User: The target is an acyl-CoA dehydrogenase family protein from Ferroplasmaceae.

Target sequence: KRKTFGNLLIEHPGVKKDLLDMEVLLEGSIALTFKSIQLFNNSIDSRPPYDEGYNYARLMTHIVKNITAESSAKITQMATELHGGIGFLSEFPIERWHREALITPIWEGASNIQALDMLEAIMKKKAHIKMLLDFQKTVSETRDGREIADSCYNLIRESIDKILSMDSTEAQFHAKYLMDIMGNSMASILLLHIGNKTGNEDFIKAGKLYFKRYVKKEDYDMDTMQSSESMIHVERQERSLRN

Starting binder: MRRYRELADELDRDARELERLLERFEERDDDDDDDDSEIFEIFIEIIREAATLLPMLIEILEAIRKRRRRRRR

Expert: Every structure and change in binding discussed here is computed, not measured.

User: Does the E6L+E59I variant still hold onto the target as well as the starting binder?

Expert: No, it is predicted to hold on less well. Binder E6 has no stable contact, while E59 forms a salt bridge with target R96, which isoleucine cannot do. That loss may matter, but the variant has no reliable placement to inspect.

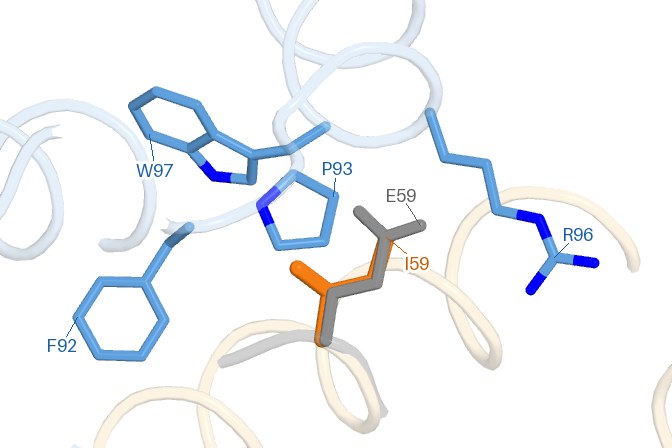
E59I near target R96 and W97, with the old side chain gray, the new one orange and target residues blue. In every panel, a dashed line is a polar contact in that particular model; the text follows the consensus of the predictions, so the two can differ.

User: Does D36L+R70N strengthen or weaken the complex?

Expert: It weakens the modelled complex. Binder D36 hydrogen-bonds to target Y50 and Y54, and R70 pairs with target E91. The new binding mode is uncertain, but leucine's side chain cannot hydrogen-bond and asparagine has no charge, so either change could be responsible.

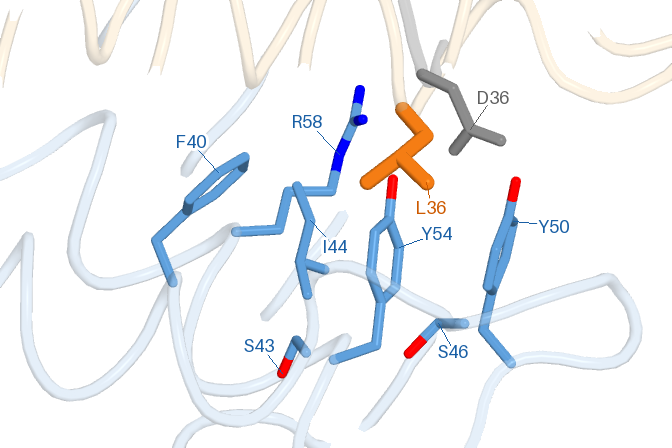
D36L beside target Y50, Y54 and R58.

User: Is E45D+R68K likely to gain or lose affinity?

Expert: Likely neither; predicted affinity holds. The shorter aspartate only grazes target K65, where E45 makes a salt bridge. Binder K68 rests against target V234, whereas R68 just brushes target I10. These shifts may offset each other, and the starting binder remains the running best.

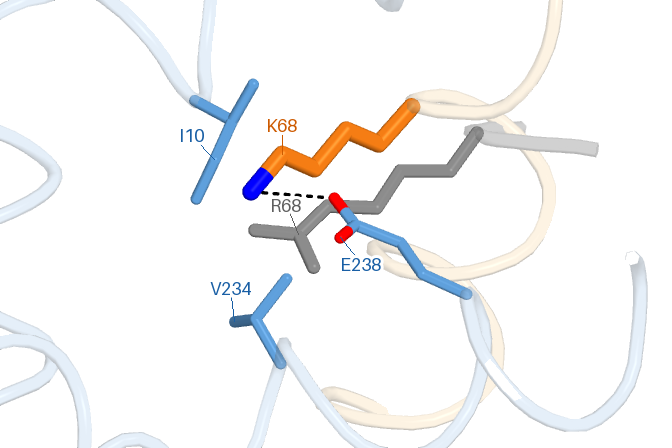
R68K with target I10, V234 and E238.

User: Does L11D+I64D hold on as well as the running best?

Expert: No, its predicted hold is weaker, and its position is unresolved. Binder L11 lies against target F34, and I64 against target I10 and L19. Putting charges on these hydrophobic patches probably costs hydration without offering a partner in return.

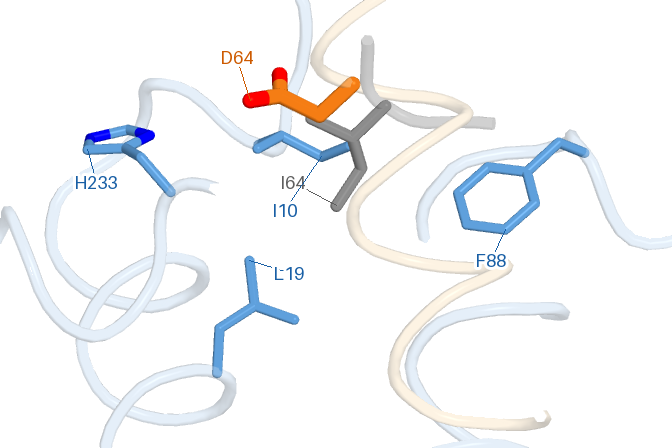
I64D near target I10, L19 and F88.

User: Does R3K+D14E strengthen or weaken the complex?

Expert: It does neither, by prediction. On the binder's first helix, K3 meets target Q237 and E238, leaving R3's spot by E235 and the like-charged R239. E14 trades D14's salt bridge with target R242 for contact with I37. These partners seem exchangeable, and the running best stays.

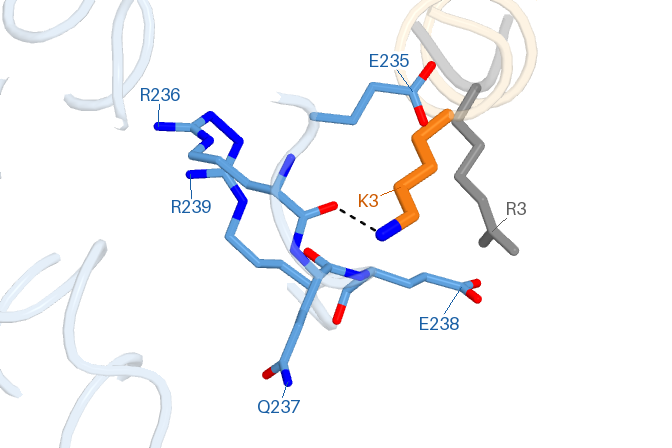
R3K alongside target E235, Q237, E238 and R239.

User: Assess whether D36T+I42A is likely to gain or lose affinity.

Expert: It is expected to lose affinity. Threonine may not reproduce binder D36's hydrogen bonds to the target tyrosines, and alanine removes most of the side chain with which I42 covers target T61 and K65. With no dependable structure, both explanations are tentative.

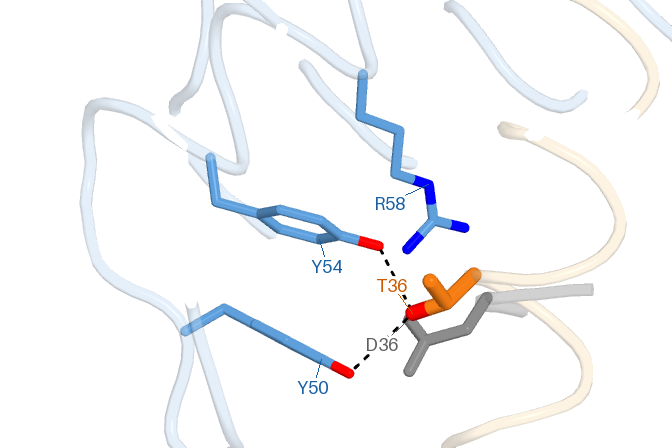
D36T facing target Y50, Y54 and R58.

User: Does E49W+I64V keep its hold on the target?

Expert: No, it is computed to hold on less well, with no clear placement. Binder E49 makes a salt bridge with target K65 and a hydrogen bond to T68, which a bulky, neutral tryptophan is unlikely to replace. Valine may also reach target I10 and L19 less well than I64.

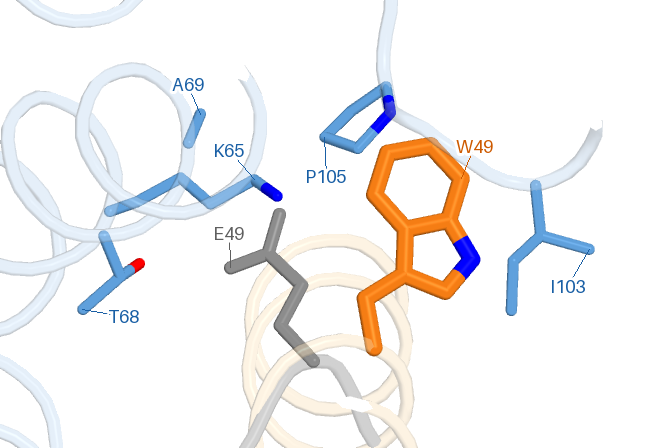
E49W near target K65 and T68, with the variant overlaid on the earlier design's pose.

User: Does D35V+D36N strengthen or weaken the complex?

Expert: The prediction is a weaker complex of uncertain geometry. Binder D35 bonds to target R58 through backbone, and D36 to the tyrosines. Both substitutions remove negative charge near R58 and at the start of the binder's second helix, where aspartate is often stabilizing. Either effect could contribute.

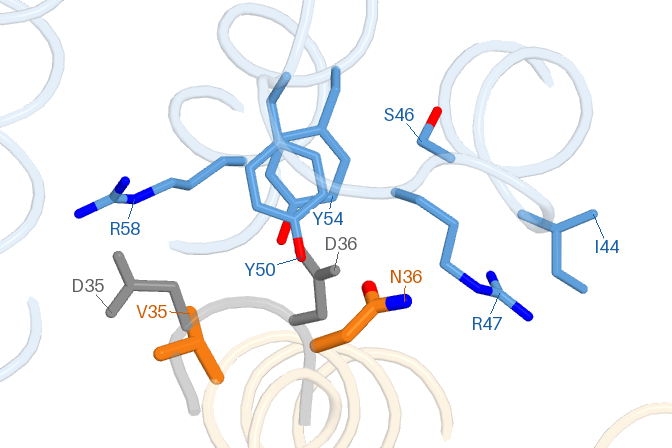
D35V and D36N near target Y50, Y54 and R58.

User: Is E45Q+I60V likely to gain or lose affinity?

Expert: The prediction is a loss, without a settled binding mode. Glutamine gives up binder E45's salt bridge to target K65, and valine trims I60, which touches target A79 and W97. Since the E45D variant tolerates loosening that bridge, lost charge or lost packing seems the likelier cause.

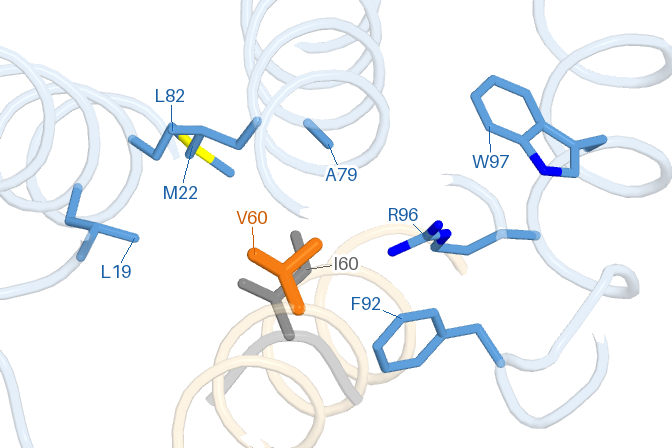
I60V among target A79, L82 and W97.

User: Does L21F+I46L hold on as well as the running best?

Expert: No, predicted binding is weaker. Binder L21 touches target I44, while I46 nestles among target T33, V64 and K65. Both replacements stay hydrophobic, so shape may be the problem, though the modelled complex is too uncertain to show where.

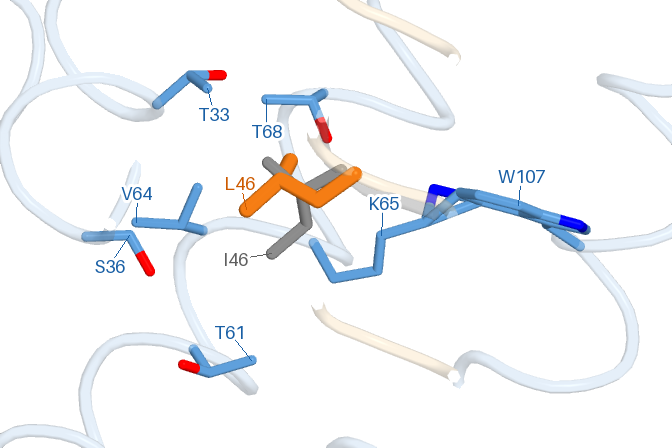
I46L among target T33, V64 and K65.

User: Does I39W+R69I strengthen or weaken the complex?

Expert: It strengthens the predicted complex and becomes the running best. Binder I39 contacts target F40, R58, T61 and H62. Tryptophan leaves H62 but keeps the others, adds A57 and Y54, and hydrogen-bonds to Y54. A broad ring with a polar NH plausibly suits this partly aromatic site.

Position 69 has no lasting contact before or after, though its substitution is not tested alone. Elsewhere, binder Y4 gains a hydrogen bond to target E27, and both Y4 and L7 lose target E238.

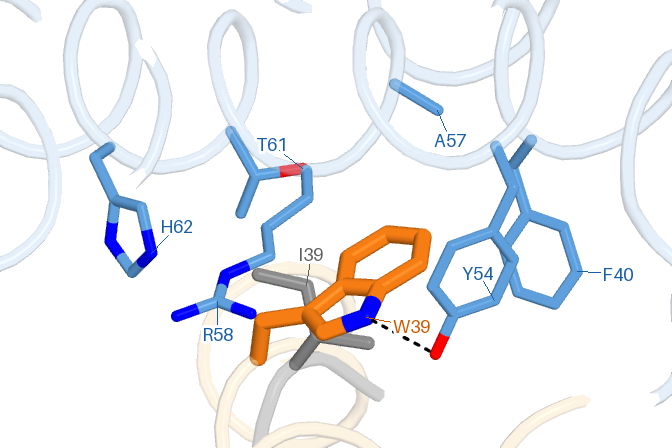
I39W among target F40, Y54, A57, R58 and T61.

User: With I39W+R69I carried forward, is F43Y+E49V likely to gain or lose affinity?

Expert: It is expected to lose a great deal, and cannot be placed reliably. Binder F43 sits against target S36, I37 and F40, where an added hydroxyl may be crowded. Valine also removes E49's polar links to target K65 and T68.

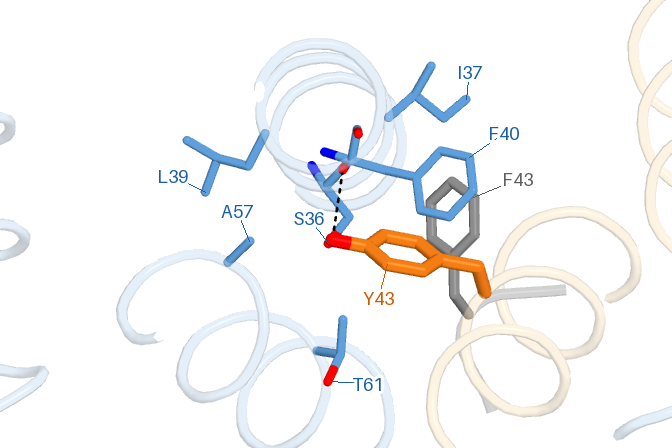
F43Y against target S36, I37 and F40.

User: Does R3Q+R71K still hold onto the target?

Expert: Yes, about as well in the prediction. In the running best, binder R3 only skims target F203, and R71 skims target G6. Q3 has no regular partner, while K71 leans on target N7. Little seems to be at stake at either position here, and neither substitution is kept.

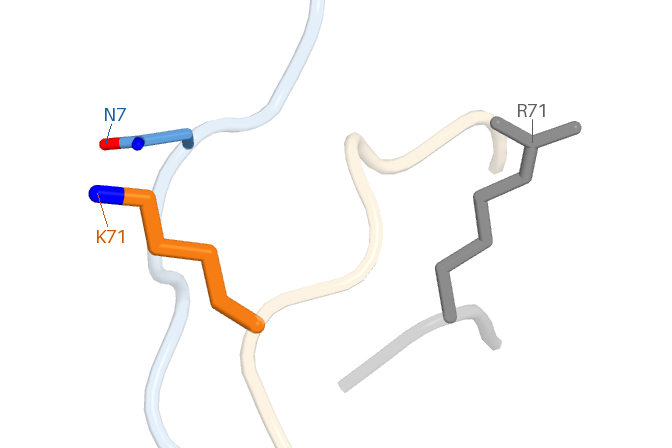
R71K beside target N7, with the old binder overlaid on the new pose.

User: Does I47S+L54Q strengthen or weaken the complex?

Expert: It greatly weakens the modelled complex, leaving no trustworthy pose. On the binder's second helix, I47 covers target I37, and L54 covers target L26 and I30. Polar replacements probably leave this hydrophobic stretch poorly matched.

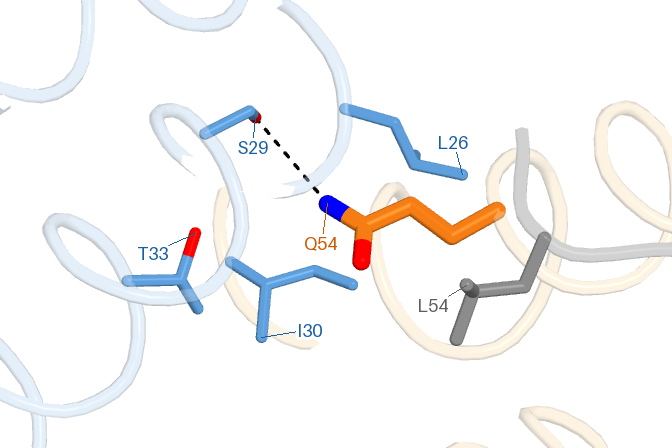
L54Q near target L26, I30 and T33.

User: Assess the likely affinity change for I64F+R73W.

Expert: Predicted affinity stays about level. Binder F64 exchanges I64's packing against target I10 and L19 for L9, V15, L82 and I86, plus a backbone hydrogen bond with I10. Position 73 has no persistent contact either way. The patch seems to accept a larger hydrophobic residue without rewarding it, so the running best stands.

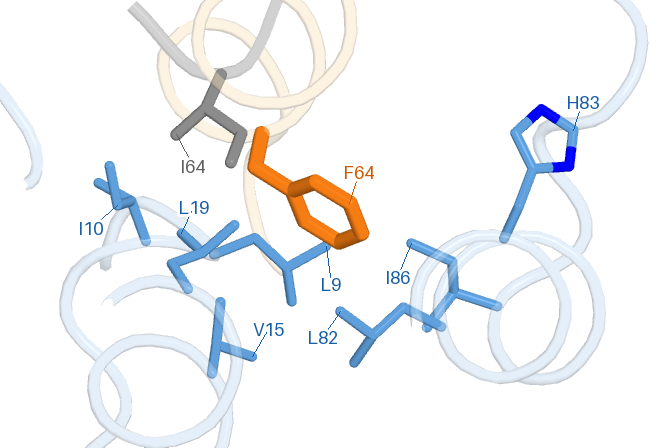
I64F among target L9, I10, V15, L82 and I86.

User: Does L57G+R68F hold on as well as the running best?

Expert: No, it is predicted to hold far less well, and its arrangement is unclear. Glycine removes binder L57's contacts with target M22, E23 and L26 and may loosen the helix. That probably outweighs any relief from moving binder R68's charge away from target R242.

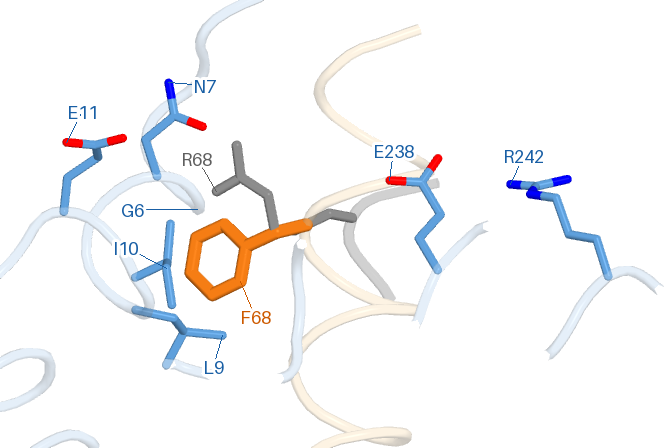
R68F near target N7, I10 and R242.

User: Does F43L+L57M strengthen or weaken the complex?

Expert: It strengthens the predicted complex greatly and becomes the running best. Binder L43 keeps target S36 and F40 but gives up I37, while M57 touches the same M22, E23 and L26 as L57. Elsewhere, binder R3 gains a salt bridge with target E27, Y4 reaches target L26 and E10 reaches target F34, while L54 loses target I30.

A smaller residue at 43 and a flexible one at 57 may let the helices settle better. The local contacts alone do not explain so large a gain, and neither substitution can take sole credit.

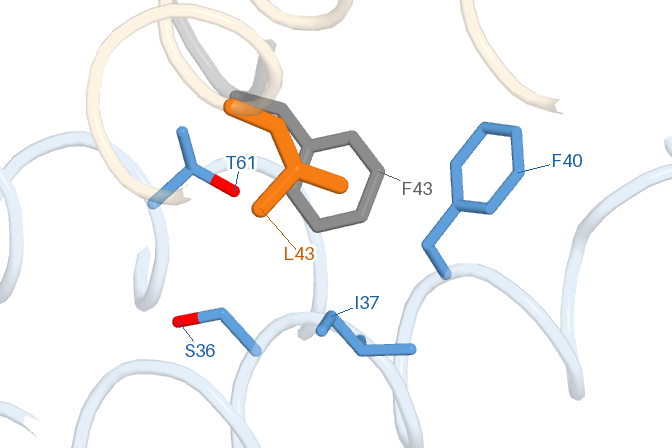
F43L beside target S36, I37, F40 and T61.

User: Building on that design, is M1I+L54T likely to gain or lose affinity?

Expert: A large loss is predicted. Binder M1 rests on target V234 and L54 on target L26, but their replacements make only glancing contact. Binder R3's bridge to target E27 also disappears, as does M56's packing against target I75 and T76. Threonine may be too short and polar here, consistent with the L54Q variant, though M1I could contribute.

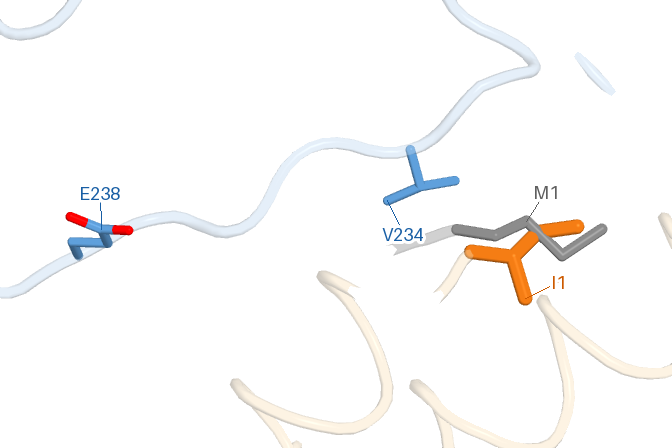
M1I near target V234 and E238.

User: Which design is best overall, and what does this target want from a binder?

Expert: The best carries I39W+F43L+L57M+R69I. It is predicted to bind far better than the starting binder, with a confidently modelled interface.

Final sequence: MRRYRELADELDRDARELERLLERFEERDDDDDDDDSEWFEILIEIIREAATLLPMMIEILEAIRKRRIRRRR

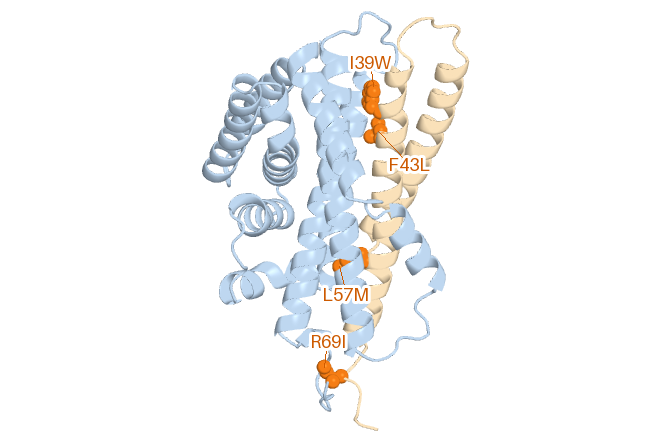
The final complex, with the target pale blue, the binder pale orange and side chains that differ from the start as orange spheres.

The predictions favor a hydrophobic face along the binder's second helix, though paired substitutions make each position's role an inference. They favor tryptophan at 39 against target F40 and Y54, leucine at 43 by S36 and F40, and methionine at 57 over M22, E23 and L26. Binder I42, I46, I47, L54 and I60 are worth keeping, and 64 suits a large hydrophobic residue, isoleucine or phenylalanine. Binder I69, initially without a partner, ends up against target L9 and H12.

Acidic binder residues complement that face: D36 by target Y50, Y54 and R58, and E49 by target K65 and T68, with glutamate or aspartate at 45. Binder positions 3, 14, 71 and 73 appear more tolerant in the designs where they are varied, although R3 later pairs with target E27.

The predictions argue against replacing D36 or E49 with neutral residues, putting charged or polar side chains on the hydrophobic patches, and cutting packing residues down to alanine or glycine.